Mutations in a minibinder against A-type ATP synthase subunit F

The binder covered a largely hydrophobic face of A-type ATP synthase subunit F, formed by the target's central strands and the helices and loops beside them, with charged side chains around the rim. All structures and outcomes described here were predicted by a model, and none was measured in an experiment.

Target sequence: MEIALVAEKDTVTCFKLAGLKRVYSVKNAGEAEKLVNELLKESNLGVILIAERFIDQIHGMMDKIAERKYPLIIPIPGMLAPAAVKTDFIVELIRRKTGVEVKL

Starting design, a minibinder of 72 residues: SAESYYNYFALRIYEALLRVRDDEPESEEVKEYRKRLIKEEFEEFIEAFEENGGEPVVGLLEMGKMARAFLN

Modelled complex:
């Protein structure tokens, strides 16, 4: 199964540098929605990574997405991060899922 | 914090990649090997991101390396 990324230009640049080929730069949520709709027509896609700022626009497609087991739609952060998530909750999740102790 | 925020998303990516691996038409031995490669990249993300002071560019680059490891 394959992975695709749908995000802003700066984010796409980072993933390109990491070696990911299926990367799509979009300027706004409308472009993201159109692209995701096209990607959902593929049969070999396991994951779509999408910039979190576009996720609300994609929620309108939830019935169409729910018809399929794949792809999974996974949000990714932007270049500027909000300081809203509780640190101890995140540390505990990582510890439970992987056994890796994270110092925050 | 920015570090907590990025770590949360990295964990979500990691979980999604493991889930896809579980459903692939491969032997359990191949699945476990491939899941171990992804786990190693997730561990590398946690370490590298922290060592670089939680810089957003490092976080995004390391998430990309984890996604790239799935294609190996």

In the starting complex, binder helix 1 ran along the target from Lys69 to Pro77 and also met Ile90 through Thr98. Helix 2 touched the target's C-terminal stretch, and helix 3 lay against its Thr11 to Leu20 region, Ile3 and Met79. Each mutant carried several binder mutations and was made from, and compared with, the running best, initially the starting design.

Mutant 1 combined Y8H, L11N, E15D and L60K, and its predicted affinity was far lower. Binder Tyr8, Leu11 and Glu15 had engaged the target between Ile90 and Lys97, while Leu60 had nestled among target Thr11, Cys14, Phe15 and Met79. The mutant could not be placed reliably. Polar groups at these mostly nonpolar sites were a plausible cause.

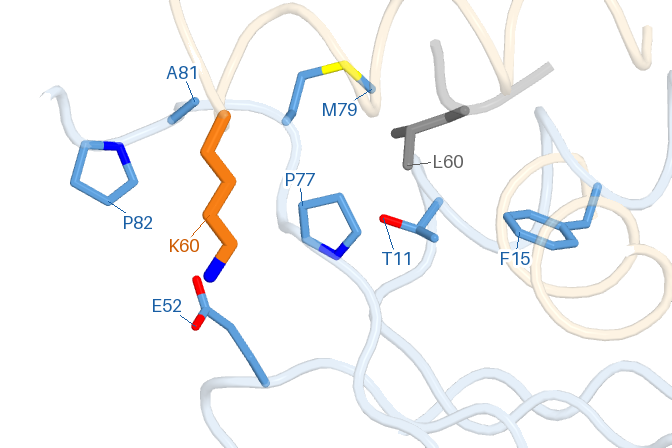
L60K is shown near target Thr11, Phe15, Pro77 and Met79, with the old side chain gray, the new one orange and target residues blue. Only one of the repeated predictions is pictured each time, with dashes for its possible hydrogen bonds; the text follows the consensus of the predictions, so the two can differ.

Mutant 2, with P56A, M63L, A67V and F70K, was expected to be a much weaker binder. The original residues, all in helix 3, had rested against target Met79, Phe15, Pro77, Leu20 and Ile3. No dependable complex emerged, although putting a charged lysine where binder Phe70 had covered target Ile3 may have been costly.

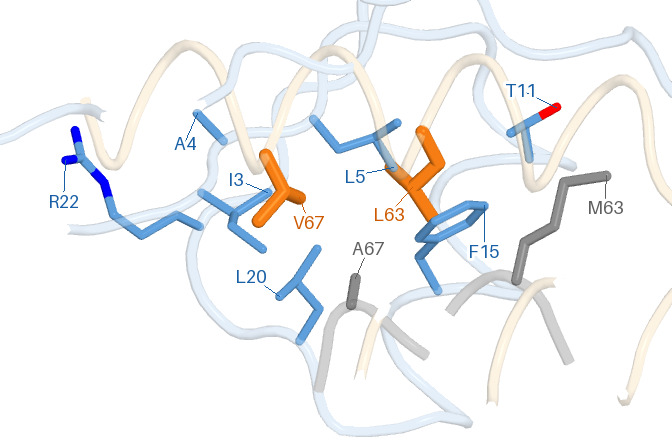
M63L and A67V are shown with target Ile3, Phe15 and Leu20.

F42I, I46N, G64A and K65A gave mutant 3 a far lower predicted affinity. Binder Phe42 had contacted target Ile94 and Thr98, and binder Ile46 had met Val102, whereas Gly64 and Lys65 only grazed the target around Ala18. With the new binding geometry uncertain, lost helix 2 packing could not be distinguished from disturbance of helix 3.

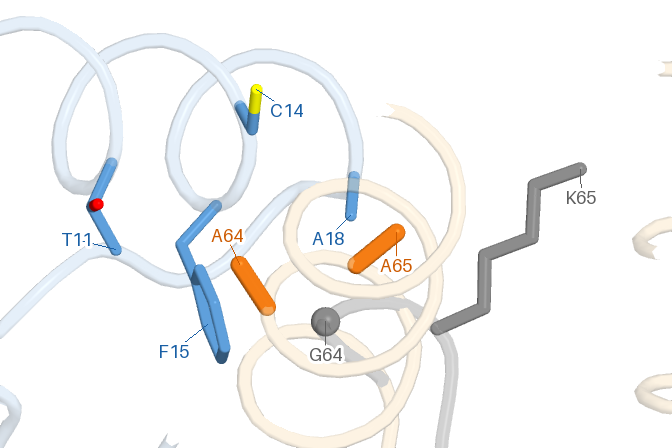
G64A and K65A appear beside target Cys14, Phe15 and Ala18.

Mutant 4 paired R19K with G64N, and predicted affinity was again much lower. Binder Arg19 had leaned on target Leu72 and made a backbone hydrogen bond to Tyr70, both of which lysine could in principle preserve. No trustworthy structure resulted. As in mutant 3, a side chain replacing Gly64 may have lacked room near target Phe15 and Ala18, but neither mutant isolated that change.

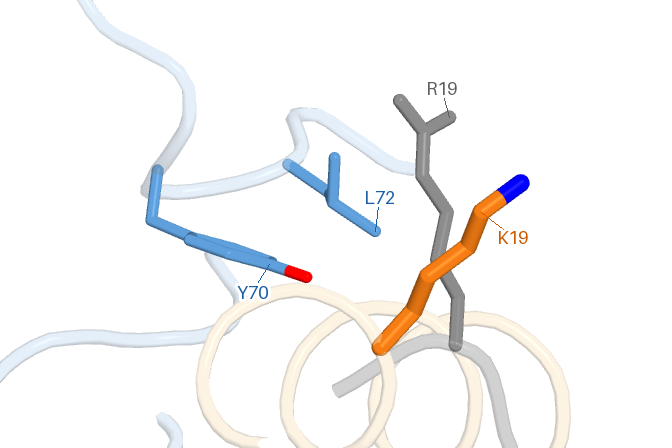
R19K is drawn with target Tyr70 and Leu72.

Carrying E3Y, V20T, E50L and R68D, mutant 5 was expected to be a far weaker binder. Binder Glu3 and Glu50 had made little or no contact, but Val20 had sat against target Met1, Gly46 and Tyr70, and binder Arg68 had hydrogen-bonded to the backbone of target Gly19. The mutant's placement was unresolved. A hydroxyl at position 20 or an acid near backbone carbonyls could have been unfavorable.

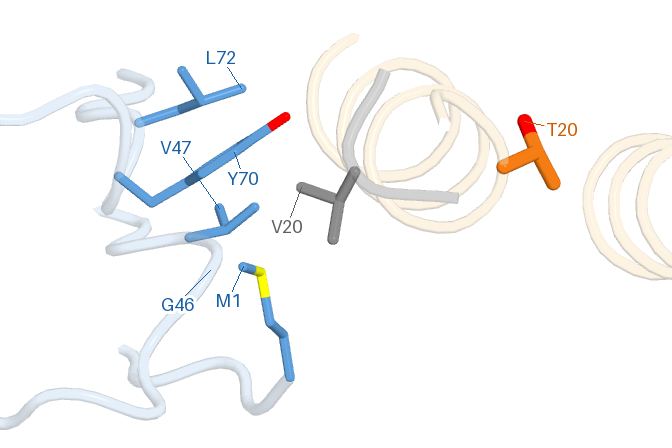
V20T is shown among target Met1, Gly46 and Tyr70.

Mutant 6 introduced V57W and A67I and had a lower predicted affinity. Trp57 kept the contact with target Met79, and Ile67 reached beyond target Leu20 to Ile3, Phe15 and Leu49. Binder Arg68 also gained target Leu20, but binder Ile13 and Leu17 lost target Ile76 and Ile3, respectively. The added bulk on helix 3 may have come at the expense of helix 1.

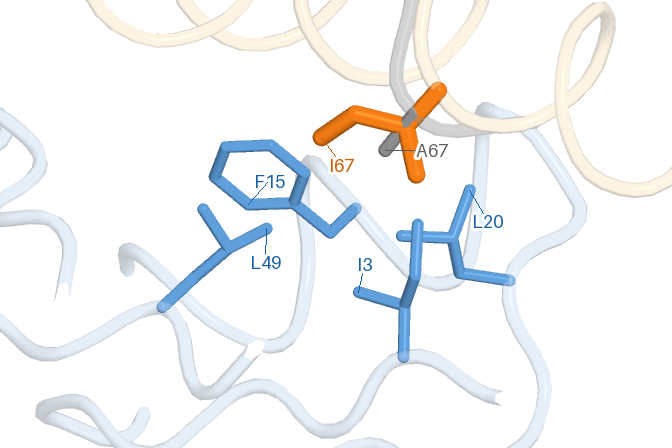
A67I appears with target Ile3, Phe15, Leu20 and Leu49.

For mutant 7, bearing F9W, E15D, R19F and V57S, predicted affinity was far lower. Binder Phe9 had lain along target Pro75, Ile76 and Pro77, and binder Glu15 had formed a salt bridge with Lys97. No reliable arrangement was found. Tryptophan may have been too large or aspartate too short, though the contacts with target Leu72 and Met79 were also at risk.

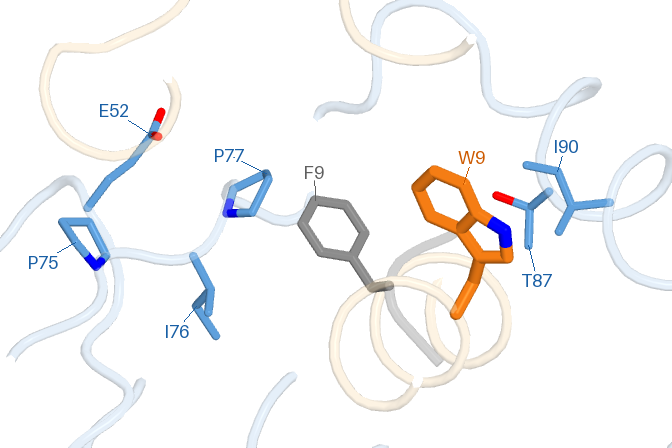
F9W is drawn beside target Pro75, Ile76 and Pro77.

L11F, E43D, I46Y and L60F made up mutant 8, which was expected to be a much weaker binder. The first three positions had contacted the target from Leu93 to Val102, and Leu60 had filled the site beside target Phe15. Swapping aliphatic side chains for rigid aromatic rings might have crowded these surfaces, but the complex was too uncertain to show it.

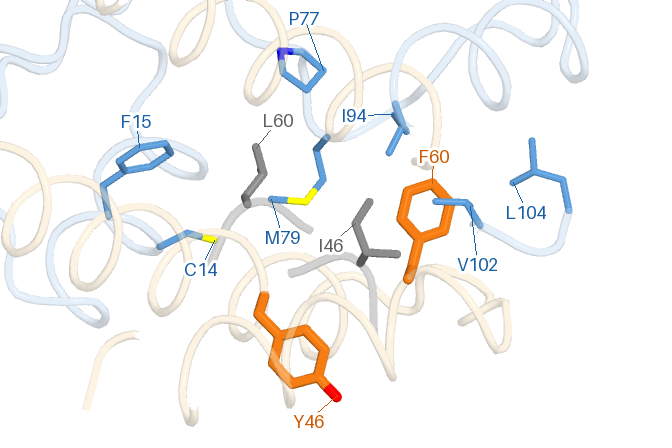
L60F and I46Y are shown with target Cys14, Phe15, Met79 and Val102.

Mutant 9 contained L11F, V20N, D23P and A67M, and its predicted affinity was much lower. Binder Asp23 had formed a salt bridge with target Lys69 and a hydrogen bond with Tyr70. Proline could supply neither and tends to disrupt helices, while Asn20 brought an amide to a neighboring nonpolar contact. These remained inferences, since the mutant had no well-defined position on the target.

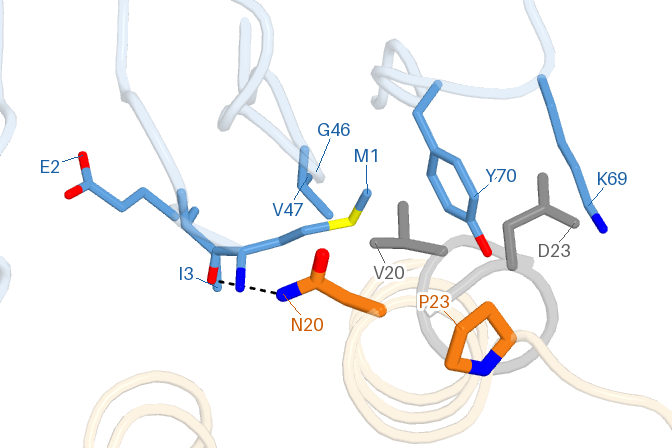
V20N and D23P appear near target Met1, Lys69 and Tyr70.

With A2F and I46W, mutant 10 was expected to be a weaker binder. Phe2 reached target Pro82, where alanine had only brushed Ala81, but Trp46 lost the contact with target Val102. Binder Glu24 and Phe70 both gained interactions with target Met1. Given these gains, the contacts did not clearly explain the decline.

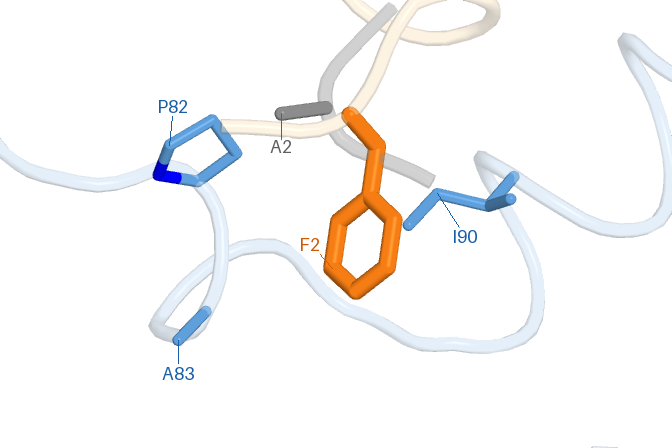
A2F is drawn with target Pro82, Ala83 and Ile90.

In mutant 11, I13Y, V20Y, D23E and L71W led to a far lower predicted affinity. Binder Ile13 had fitted against target Leu49 and Ile76, and binder Val20 and Asp23 against Tyr70, while Leu71 had skimmed the target near Ile3. No credible binding mode was obtained. The large aromatic replacements may have kept the helices from settling onto the strands.

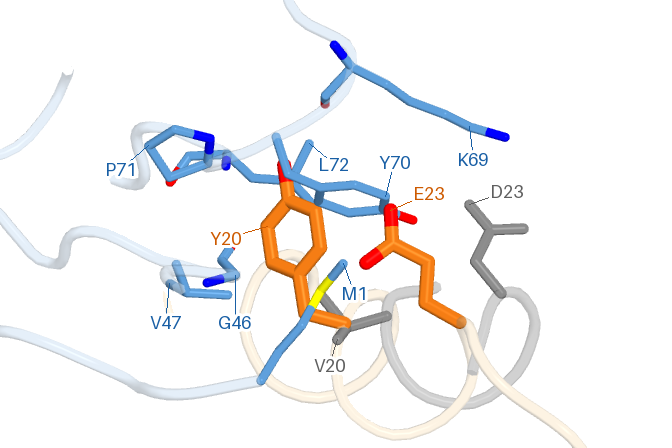
V20Y and D23E are shown beside target Met1, Gly46, Lys69 and Tyr70.

Mutant 12, carrying S1R and V57L, had a lower predicted affinity. Arg1 made no lasting contact, and Leu57 only grazed target Cys14 and Met79, whereas valine had packed against Met79. Binder Leu60 also lost target Thr11, suggesting that the longer side chain at position 57 unsettled this end of helix 3.

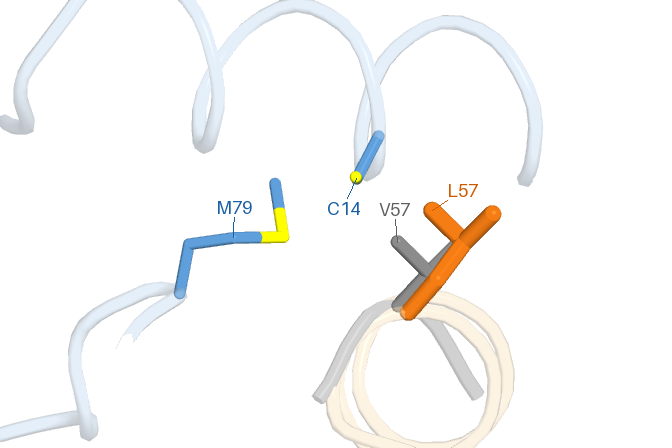
V57L appears with target Cys14 and Met79.

Mutant 13 combined Y5R, I46L, A67V and R68V and was expected to be a stronger binder, so it became the running best. Arg5 replaced tyrosine's hydrogen bond to target Glu52 with a salt bridge. Val67 shifted from target Leu20 to Ile3 and Leu49, and Val68 gave up a hydrogen bond but covered target Gly19 and Leu20. Binder Leu71 took over from Leu17 at target Ile3, while Leu46 made no persistent contact. Charge pairing and compact hydrophobic packing could both have helped, though no single mutation could be credited. A67V had also occurred in mutant 2, so its effect had to be read alongside its companions.

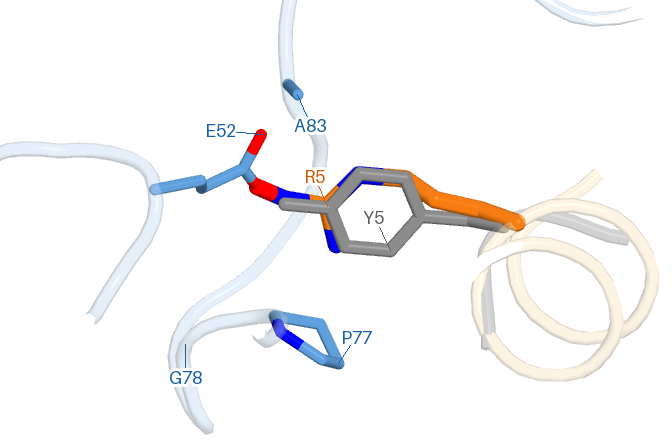
Y5R is drawn near target Glu52, Pro77 and Gly78.

V57P, L60A, K65R and F70A were added to this background in mutant 14, and predicted affinity was far lower. Binder Leu60 had contacted target Thr11, Cys14, Phe15, Pro77 and Met79, and binder Phe70 had covered Ile3. The mutant could not be positioned with confidence. The alanines probably stripped hydrophobic support from both ends of helix 3, although the other mutations may have contributed.

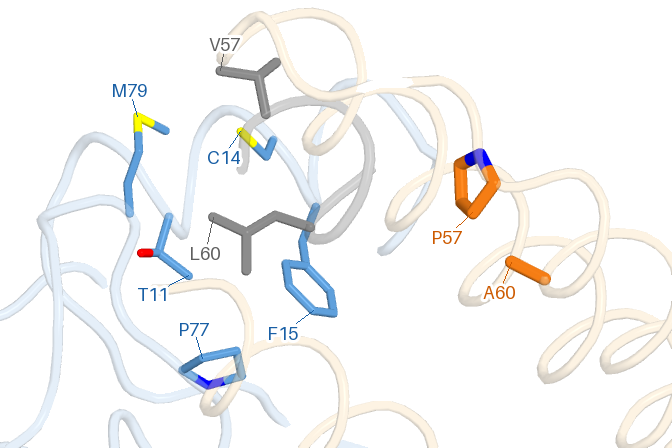
L60A and V57P are shown with target Thr11, Cys14, Phe15 and Met79.

Mutant 15, with Y6F and V57A, left predicted affinity essentially unchanged and was not carried forward. Phe6 stayed against target Pro77 but lacked tyrosine's hydrogen bond to the Gly78 backbone, and Ala57 still touched target Met79. Unless the two effects canceled, neither the hydroxyl nor valine's extra bulk mattered much.

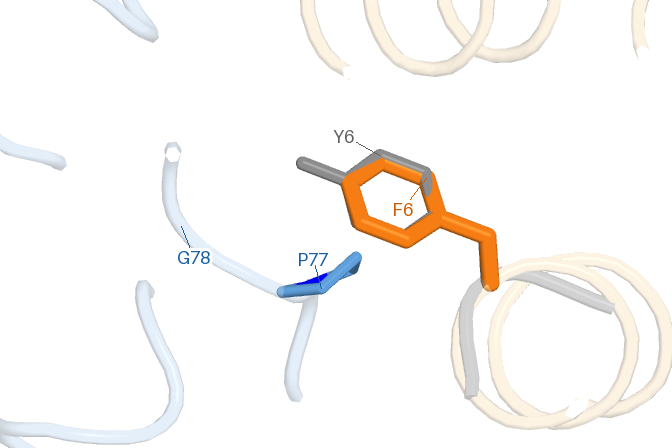
Y6F appears beside target Pro77 and Gly78.

Mutant 16 introduced F9A and R19Q, and its higher predicted affinity made it the running best. Binder Phe9 had touched target Glu52, Pro75, Ile76 and Pro77, of which Ala9 kept only Pro77. Gln19 preserved arginine's interactions with target Tyr70 and Leu72. Binder Tyr8 and Arg12 gained target Leu93 and Ile74, respectively, while binder Leu60 and Met63 lost Pro77. Removing the ring may have let helix 1 settle differently, and a neutral residue may have suited the vicinity of target Lys69, but the two mutations were not tested separately.

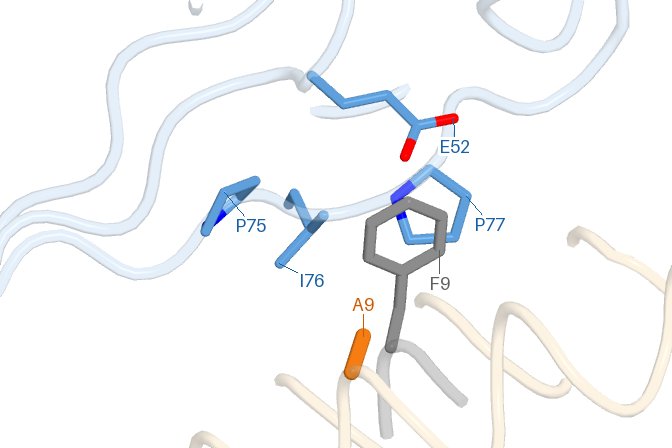
F9A is drawn with target Glu52, Pro75, Ile76 and Pro77.

Mutant 16 was the best design overall. It carried Y5R, F9A, R19Q, I46L, A67V and R68V, had a confidently modelled interface, and was expected to be a much stronger binder than the starting design.

Final sequence: SAESRYNYAALRIYEALLQVRDDEPESEEVKEYRKRLIKEEFEEFLEAFEENGGEPVVGLLEMGKMVVAFLN

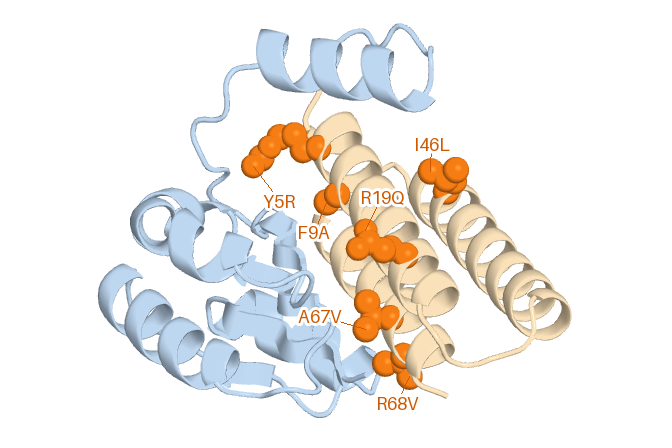
The whole final complex is shown with the target pale blue, the binder pale orange and the side chains that differ from the start as orange spheres.

Taken together, the predictions favored an interface carried by binder helices 1 and 3, with a hydrophobic center and complementary charges at the rim. On helix 1, Arg5, Glu15 and Asp23 paired with target Glu52, Lys97 and Lys69, respectively. Aromatic rings at binder positions 6 and 8 covered target Pro77 and the Ile90 and Leu93 patch, while the aliphatic Ile13, Ala16 and Val20 followed the target from Ile76 to Tyr70. A small residue at position 9 was favored together with neutral glutamine at 19. On helix 3, nonpolar Leu60, Leu61 and Met63 covered the target around Phe15 and Ala18, and Val67, Val68, Phe70 and Leu71 covered its Ile3 and Leu20.

The predictions disfavored combinations that put polar residues at binder positions 20, 60 or 70, trimmed Leu60 and Phe70, replaced Gly64, Glu15 or Asp23, or added much bulk at positions 13, 20, 57, 60 or 67. Because every mutant carried several mutations, these preferences were inferred from groups of changes. Overall, they favored closely fitting hydrophobic side chains, mostly of modest size, bordered by salt bridges.